Reading a nanobody interface on an archaeal Ap4A hydrolase, one change at a time

The target is Bis(5'-nucleosyl)-tetraphosphatase [asymmetrical] from an archaeon of the DPANN group, an enzyme of the Nudix family that cleaves dinucleoside tetraphosphates. The binder is a nanobody of 116 residues, and both chains are numbered sequentially from their first residue. All the structures and binding outcomes discussed here are computed, and none has been measured at the bench.

Target sequence: MIHEKSCGIVVYRAAGEQRLYLLLHYEEGHWDFTKGHVEKNESESQTALREAQEETGLEDLELRSNFHEHLEYKYVRNNQKCHKDVFFFIGKTKTENIQLSDEHIGYLWLPYAKARERLTFENAKEILDKADQFLSNKRK
Starting binder sequence: QVQLVESGGGLVQPRGSLRLSCAASGFTFRRYIMSWYRQAPGKEREMVSTIIIGGGNTNYSDSVKGRFTISRDNAKNTVYLHMNSLKPEDTAVYYCNAFNGKRNPWGQGTQVTVSS

Here is the predicted structure of the unmutated complex.
């Protein structure tokens, strides 16, 4: 069993009174958040920001405190079983235009309900639910 | 001009305490993850601690957990490292780092020496 760790960001922006979430269309066909593997001598938040900048070109992300969520799953790569942990932060941007990496074929800015429908995986939908609740209930 | 200026290093006895400070200027402080790294003679620079803008998502290397505390004051553009229960193996140059996903400035470092 190979163990992998990735970190990502639920990226959002304000569009008037609406909150829009960034979803990326991966070349493999699925829709997901920005994320990537932890490198040596990096914290989770540093990994999340580095991967977000590499995948989206965003340099103005402001990470929100007190949101740190985890998902995990198993998959097979090169006939080897892998166990992956992914940790998510929330980040705000004022930038609408995204500069995609070669790993991505598109992106969308969507409000919560449509973003939830568009996400491919149920565990990613759960992360979005927690992110939207966090941002809607900031007064707590 | 981007600047990170560390201060507060020095010579201290084992089990002693120090507070390091890093004053930042020349960039939008709230957009940067602030970190402390250290490098002992003959060793690679290693992460000590990181903190995001709100102070909630702190991270510590295993070697310093429970002994060191990172904090930041966004009004003063300053990050701190409170070091307690110091050990000879904490002897190193401590560097302040800022990171926004692309830009990665470093300070000049401050020496911490824990006598054996």
């Amino acid at each position: 069993m190979i163990h992998e760790k990735s970190c990502g960001i639920v990226v959002y922006r304000a569009a008037g009174e609406q909150r829009l979430y960034l979803l990326l269309h991966y070349e493999e066909g699925h829709w997901d958040f920005t994320k990537g593997h932890v490198e040596k001598n990096e914290s989770e938040s540093q990994t999340a920001l580095r991967e977000a900048q590499e995948e989206t070109g965003l340099e103005d992300l402001e990470l929100r405190s007190n949101f740190h969520e985890h998902l995990e799953y198993k998959y097979v790569r090169n006939n080897q079983k892998c166990h992956k942990d992914v940790f998510f932060f929330i980040g705000k941007t004022k930038t609408e235009n995204i500069q995609l990496s070669d790993e991505h074929i598109g992106y969308l800015w969507l409000p919560y309900a449509k973003a939830r429908e568009r996400l491919t995986f149920e565990n990613a939908k759960e992360i979005l639910d927690k992110a939207d609740q966090f941002l809607s209930n900031k007064r707590k | 001009q981007v600047q990170l200026v560390e201060s507060g290093g020095g010579l201290v006895q084992p089990r002693g305490s120090l507070r390091l400070s890093c004053a930042a200027s020349g960039f939008t402080f709230r957009r940067y993850i602030m970190s402390w790294y250290r490098q002992a003679p003959g060793k690679e620079r290693e992460m000590v601690s990181t903190i995001i803008i709100g102070g909630g998502n702190t991270n510590y290397s295993d070697s310093v957990k429970g002994r060191f505390t990172i904090s930041r004051d966004n009004a003063k553009n300053t990050v701190y490292l409170h070091m307690n229960s110091l050990k000879p193996e904490d002897t190193a140059v401590y560097y302040c780092n800022a990171f926004n996903g692309k830009r990665n400035p470093w300070g000049q470092g401050t020496q911490v020496t824990v006598s054996s």

How does the starting design sit? In the model it covers a helix of the target (Glu44 to Gln53), the loops on either side, and Phe89 on a nearby strand. CDR1 lies centrally: Ile33 rests on target Ser45, Gln46 and Leu49, Ser35 hydrogen-bonds to Gln46, and Arg30 forms a salt bridge with Glu62. CDR2 reaches Ser43, Leu63, Ser65, Asn66 and Phe89. CDR3 brings Phe99 to Gln46 and Arg50, and Lys102 to Gln53 and the acidic Glu59. Framework residues Tyr37, Arg45 and Met47 hold the target's Asn41. Each mutant below is compared with the parent sequence, meaning the best design so far.

1. Q: We are thinking about Ile33→Val for the binder, in the middle of CDR1. Is it worth it?
A: Probably not; binding is predicted to fall, and by a lot. The parent sequence stays. Its Ile33 lies against target Ser45, Gln46 and Leu49. With Val33 the model finds no placement it can trust, so there are no new contacts to read. Val is nonpolar like Ile but slightly smaller, so a less well filled contact is a possible reason.

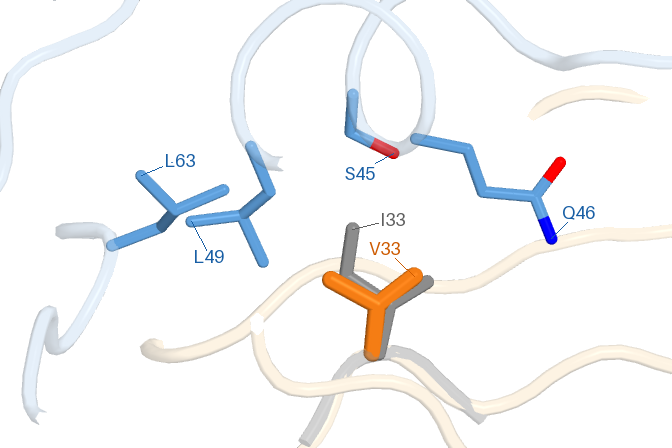
Ile33→Val laid onto the earlier design's pose, with the old side chain in gray, the new one in orange and target residues Ser45, Gln46, Leu49 and Leu63 in blue. Here and below, any dashes link polar atoms that lie close in one sampled model; the text counts only contacts that most of the models share.

2. Q: Tighter or looser binding after Gly101→Thr, in CDR3?
A: Looser, by a wide margin, in the prediction. The parent sequence is kept. Gly101 has no side chain and only grazes target Leu49, Arg50 and Gln53. Once Thr is there, the model no longer settles on a reliable pose. Perhaps the added bulk is hard to fit where the loop runs so close to the helix.

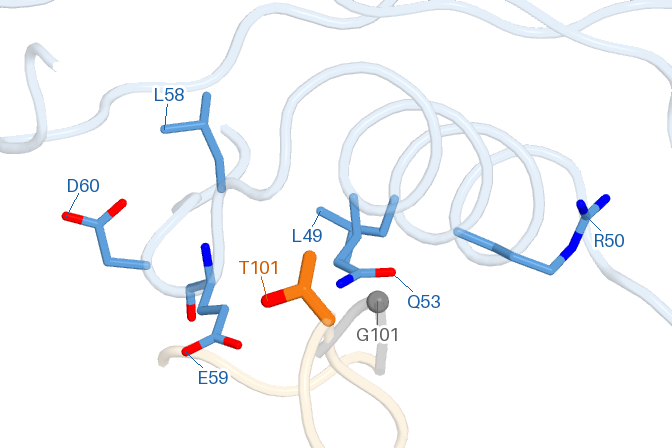
Gly101→Thr in CDR3, shown with target residues Leu49, Arg50, Gln53, Leu58, Glu59 and Asp60.

3. Q: Does Ser35→Asn, in CDR1, compromise binding relative to the parent sequence?
A: Yes, the model expects it to compromise binding badly, so the change is dropped. Ser35 hydrogen-bonds to the target's Gln46. Asn is also polar and could in principle form such a bond, yet no dependable pose comes back. Since both side chains are polar, the larger size of Asn is the likelier problem, though that is an inference.

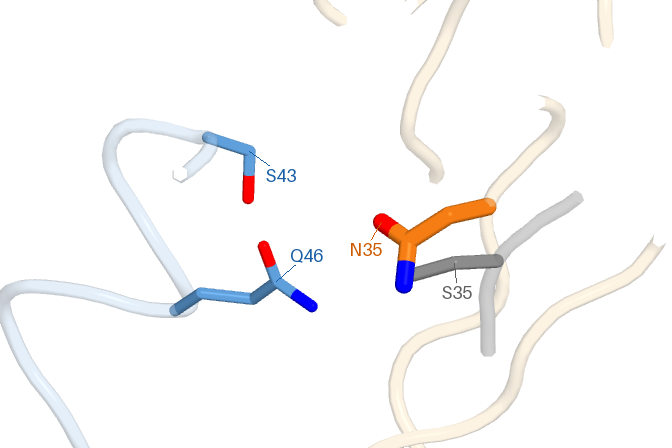
Ser35→Asn in CDR1, shown with target residues Ser43 and Gln46.

4. Q: Quick sanity check on Arg31→Ile, in CDR1: gain, loss, or wash?
A: A gain, as predicted, and this mutant becomes the parent sequence. The result is worth a pause, because Arg31 lies against the target's Asp60 and a positive charge beside an acidic residue sounds useful. Ile31 gives up that charge and touches Glu59, Asp60, Leu61 and Glu62 only lightly. The listed contacts do not explain the improvement.

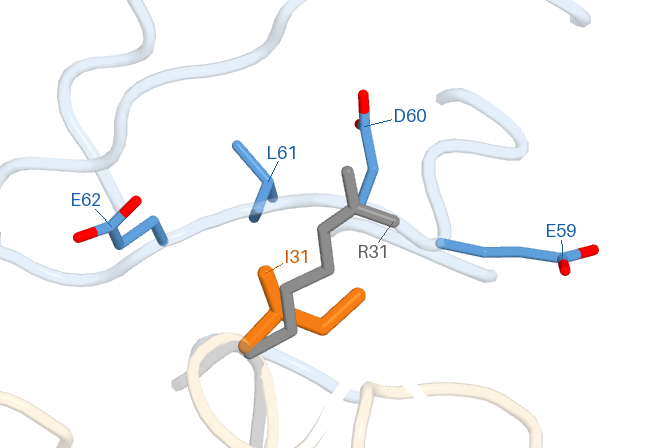
Arg31→Ile in CDR1, shown with target residues Glu59, Asp60, Leu61 and Glu62.

5. Q: Is Gly101→Arg, in CDR3, expected to increase the affinity of the binder for the target?
A: No; a large decrease is expected, and the parent sequence is unchanged. Gly101 again starts with only faint contact to target Leu49, Arg50 and Gln53. Arg is long and charged, and with it the model loses any trustworthy pose. As with Thr at this position, bulk where there was none is a reasonable suspect.

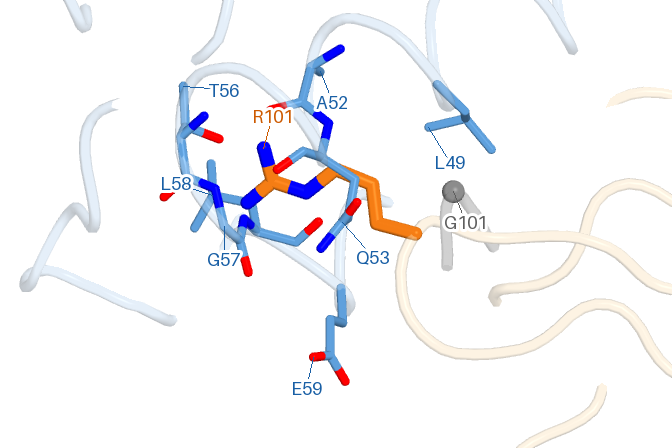
Gly101→Arg laid onto the earlier design's pose, shown with target residues Leu49, Ala52, Gln53, Thr56, Gly57, Leu58 and Glu59.

6. Q: What about Thr50→Ile, at the start of CDR2? Is it worth making?
A: Probably not; binding is predicted to fall. The parent sequence keeps its Thr50, which rests on the target's Ser43. Ile50 makes only loose contact with Ser43, Ser45 and Gln46. Losses appear nearby as well: the hydrogen bond from Ser35 to Gln46, the one from Tyr37 to the backbone of Asn41, and the one from the backbone of Arg45 to Asn41. A greasy side chain may simply suit this polar patch less well than Thr does.

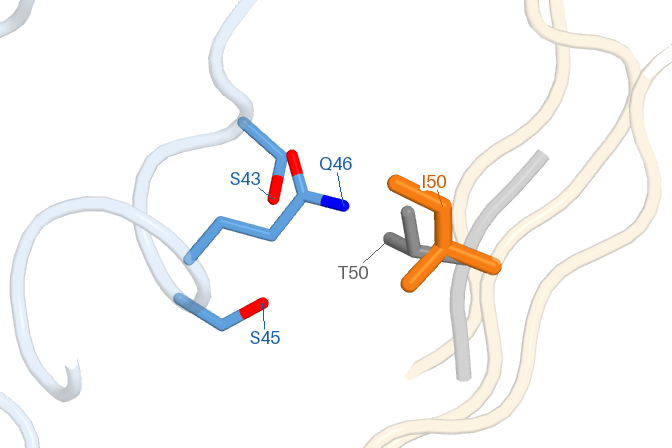
Thr50→Ile in CDR2, shown with target residues Ser43, Ser45 and Gln46.

7. Q: Does binding get tighter or looser after Gly56→Asp, in CDR2?
A: Tighter, according to the prediction, and the parent sequence now carries Asp56. Gly56 had little more than a passing touch on target Ser65 and Asn66. Asp56 settles against Ser65, a polar side chain meeting a polar neighbor, which may be part of the benefit. Elsewhere, Ile31 gains contact with Glu62, and binder Arg30 no longer sits close to the like-charged Lys94 of the target.

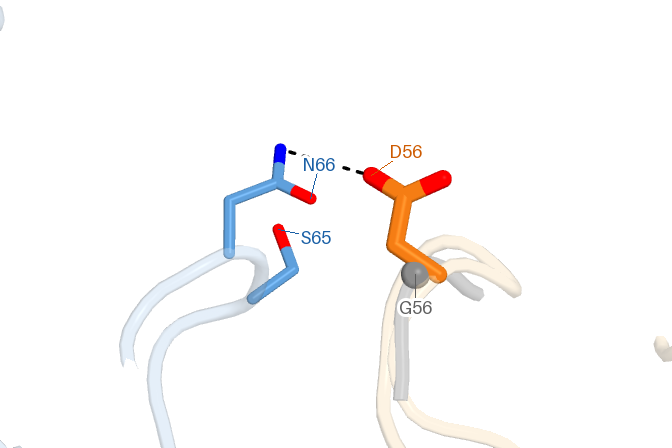
Gly56→Asp in CDR2, shown with target residues Ser65 and Asn66.

8. Q: Does Phe99→Leu, in CDR3, compromise binding relative to the parent sequence?
A: Yes, severely, by the model's estimate. The parent sequence keeps Phe99, which covers target Gln46 and Arg50. Leu is still nonpolar, but it is smaller and has no aromatic ring, and the model cannot place this mutant with confidence. The inference is that greasiness alone is not enough here.

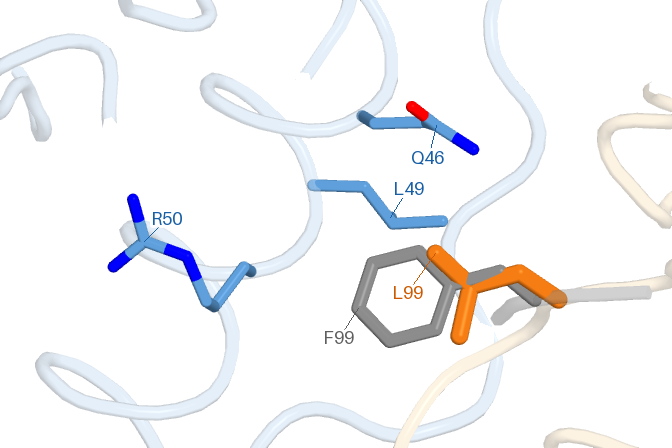
Phe99→Leu in CDR3, shown with target residues Gln46, Leu49 and Arg50.

9. Q: Same position, another side chain. Phe99→His: gain, loss, or wash?
A: A loss, predicted to be large, so Phe99 remains in the parent sequence. His does have an aromatic ring, but it only skims Leu49 and Arg50 of the target. Ile33 picks up contact with Leu63 and Asn57 with Phe89, yet these do not rescue the mutant. His is smaller and more polar than Phe, so taken with the Leu mutant, this hints that the site wants a ring that is both large and nonpolar.

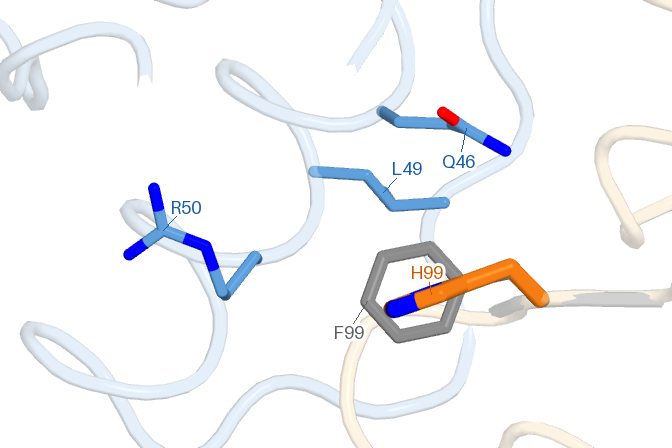
Phe99→His in CDR3, shown with target residues Gln46, Leu49 and Arg50.

10. Q: Is Gly101→Ser, the smallest side chain tried at this position, expected to increase affinity for the target?
A: No; a large decrease is expected, and Gly101 stays in the parent sequence. At first glance the contacts look better: Ser101 rests on the target's Gln53 and its backbone hydrogen-bonds to the same residue. The neighbors pay, however. Asn100 loses its hydrogen bond to the backbone of Glu59, Lys102 loses its contact with Gln53, and Ile31 loses Asp60. Even a small side chain may be enough to disturb this loop.

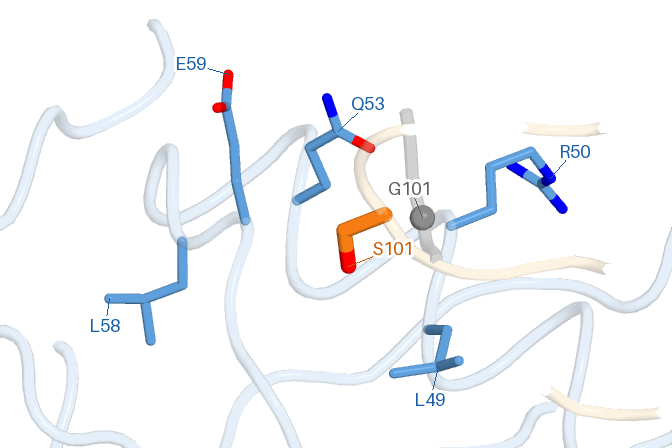
Gly101→Ser in CDR3, shown with target residues Leu49, Arg50, Gln53, Leu58 and Glu59.

11. Q: Would Ile33→Thr, in CDR1, be worth it for the binder?
A: Probably not; a fall in binding is predicted, and the parent sequence holds. Ile33 rests on target Ser45, Gln46 and Leu49. Thr33 exchanges that packing for a hydrogen bond to Ser45, while Ile52 gains contact with Phe89. The polar contact does not appear to repay the nonpolar surface given up, which is a plausible reading next to Leu49.

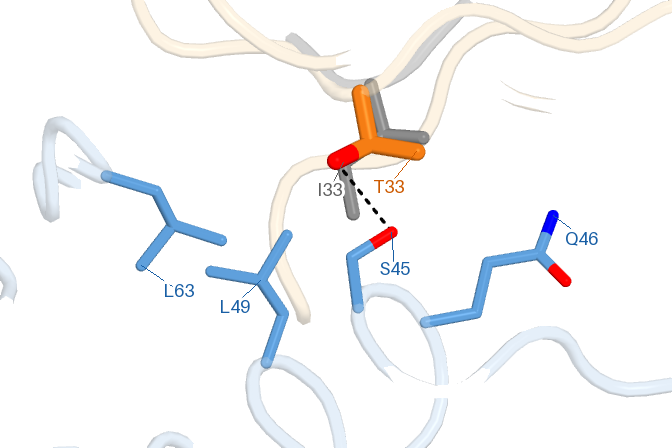
Ile33→Thr in CDR1, shown with target residues Ser45, Gln46, Leu49 and Leu63.

12. Q: Tighter or looser after Lys102→Tyr, in CDR3?
A: Looser, the model predicts, so the parent sequence keeps Lys102. This is a tidy comparison. Lys102 lies against target Gln53 and Glu59 and also forms a salt bridge with Glu59. Tyr102 keeps both packing contacts but has no positive charge, so the salt bridge goes. That lost charge pairing is the likely cause.

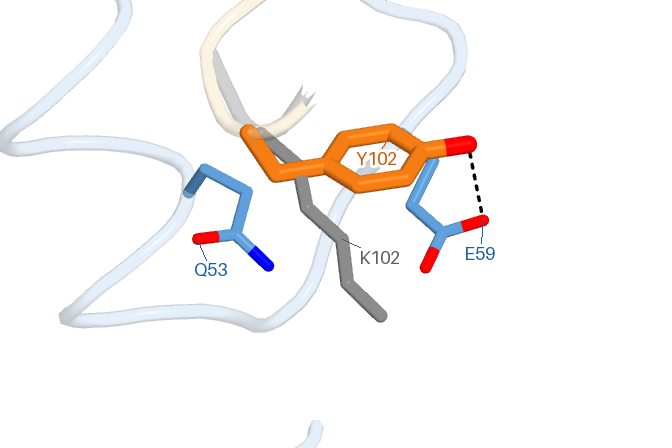
Lys102→Tyr in CDR3, shown with target residues Gln53 and Glu59.

13. Q: Does Asn100→Phe, also in CDR3, compromise binding relative to the parent sequence?
A: Yes, heavily, in the prediction, and it is not carried forward. The side chain of Asn100 hydrogen-bonds to the backbone of the target's Glu59. Phe100 cannot do that, and packs on Leu49, Gln53 and Glu59 instead. Meanwhile Lys102 loses its packing on Gln53 and Glu59, and Ile31 comes away from Asp60. The bulk of Phe may be displacing its neighbors.

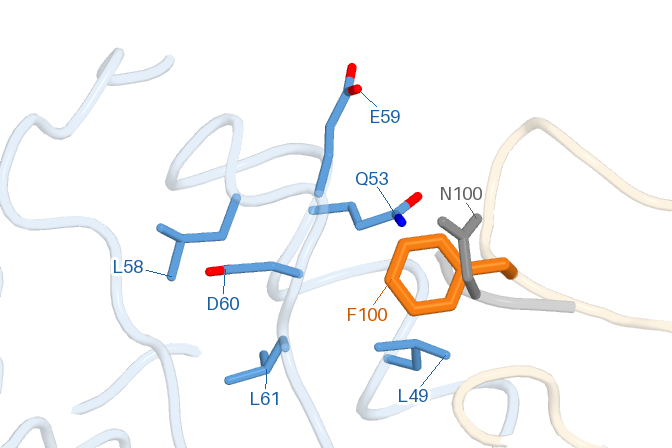
Asn100→Phe in CDR3, shown with target residues Leu49, Gln53, Leu58, Glu59, Asp60 and Leu61.

14. Q: Now Asn100→Arg, which puts a positive charge at that spot: gain, loss, or wash?
A: A loss, and a large one by prediction; the parent sequence stands. Arg100 keeps the hydrogen bond to the backbone of Glu59, adds one to the backbone of Leu61, and packs on Leu49. So a missing hydrogen bond cannot be the whole story at this position. What both mutants share is a larger side chain and disturbed neighbors: here Ile31 loses Asp60, Asp56 loses Ser65, and Lys102 loses its packing on Glu59.

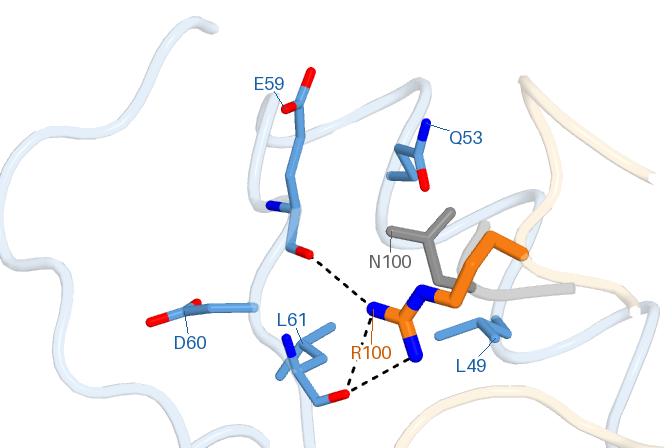
Asn100→Arg in CDR3, shown with target residues Leu49, Gln53, Glu59, Asp60 and Leu61.

15. Q: Is Asn97→His, at the base of CDR3, expected to raise affinity?
A: No; a decrease is expected, and the parent sequence is kept. Asn97 has only slight contact with the target's Gln46, and His97 has much the same. The one listed loss is distant, where Asp56 no longer rests on Ser65. These contacts give little explanation for the result.

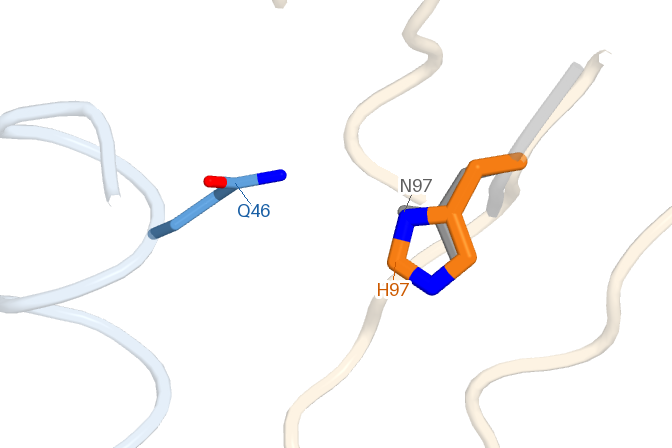
Asn97→His in CDR3, shown with target residue Gln46.

16. Q: Back to Ile33→Val, this time in a parent sequence that carries Ile31 and Asp56. Is it worth it now?
A: Probably, yes. A gain in binding is predicted, and Val33 enters the parent sequence. Val33 keeps Ser45 and Leu49 of the target but gives up Gln46. Around it, Arg30 packs on Glu62, Ile31 on Leu61, and Asn57 on Phe89. Why the reversal from the first attempt? The background differs at two positions, and nothing here separates their effects, so the safe lesson is that a change is judged in its context.

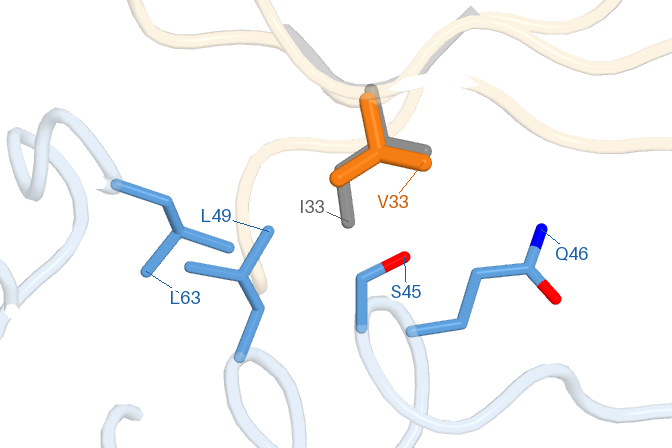
Ile33→Val in CDR1 of the later parent, shown with target residues Ser45, Gln46, Leu49 and Leu63.

17. Q: Tighter or looser binding after Asn57→Val, in CDR2?
A: Neither, really; the prediction is about level, and the parent sequence keeps Asn57. Asn57 rests on the target's Phe89, while Val57 holds no steady contact. Its neighbor Thr58 takes over, packing on Phe89 and Ser45 and hydrogen-bonding to Ser45. Against that, Val33 loses Ser45 and Asp56 loses Asn66. These gains and losses may roughly cancel.

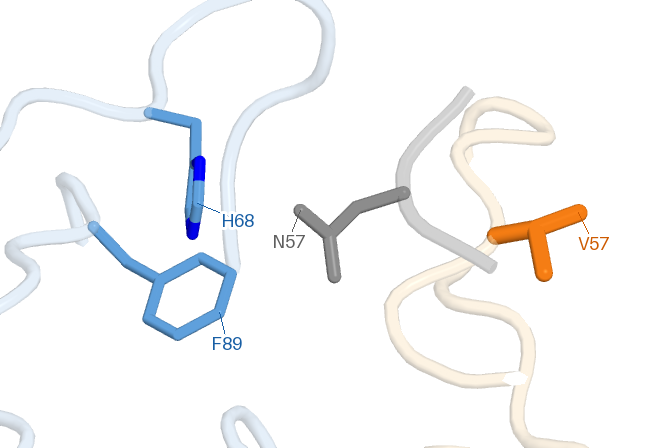
Asn57→Val in CDR2, shown with target residues His68 and Phe89.

The best design overall is therefore the parent sequence with Ile31, Val33 and Asp56, predicted to bind far better than the starting design, with a confidently modelled interface.

Final binder sequence: QVQLVESGGGLVQPRGSLRLSCAASGFTFRIYVMSWYRQAPGKEREMVSTIIIGGDNTNYSDSVKGRFTISRDNAKNTVYLHMNSLKPEDTAVYYCNAFNGKRNPWGQGTQVTVSS

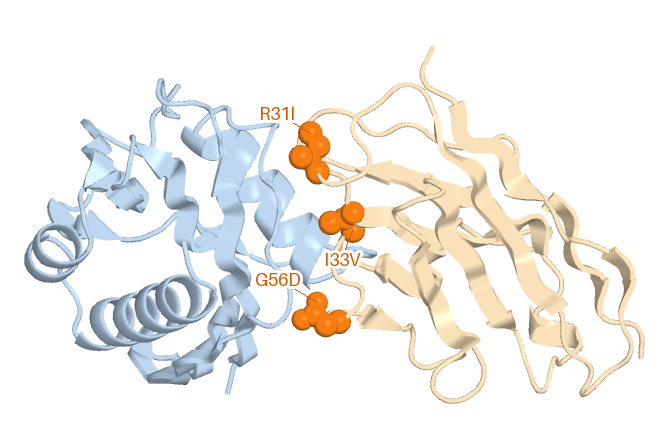
The whole final complex, with the target in pale blue, the binder in pale orange, and the side chains that differ from the start as orange spheres.

What does this target want from a binder, as far as the predictions go? In CDR1, they favor a nonpolar side chain at 33 against Ser45 and Leu49, with Val preferred over Ile only in the later background and Thr disfavored. They favor Ile over Arg at 31, for reasons the contacts leave open, and the small, polar Ser35 beside Gln46. In CDR2, they favor Thr50 near Ser43 and Asp56 near Ser65 and Asn66, while position 57 tolerates Asn or Val. In CDR3, they favor a large, nonpolar aromatic ring at 99, a positive charge at 102 facing Glu59, the compact Asn100, and Gly101 with no side chain at all. Asn97 is also favored over His, without a clear reason.

What should be avoided? Chiefly, bulk at 100 and 101: every larger side chain tried there is predicted to cost a great deal, even when it brings new contacts. Counting contacts at the changed residue is not enough; look also at what its neighbors lose.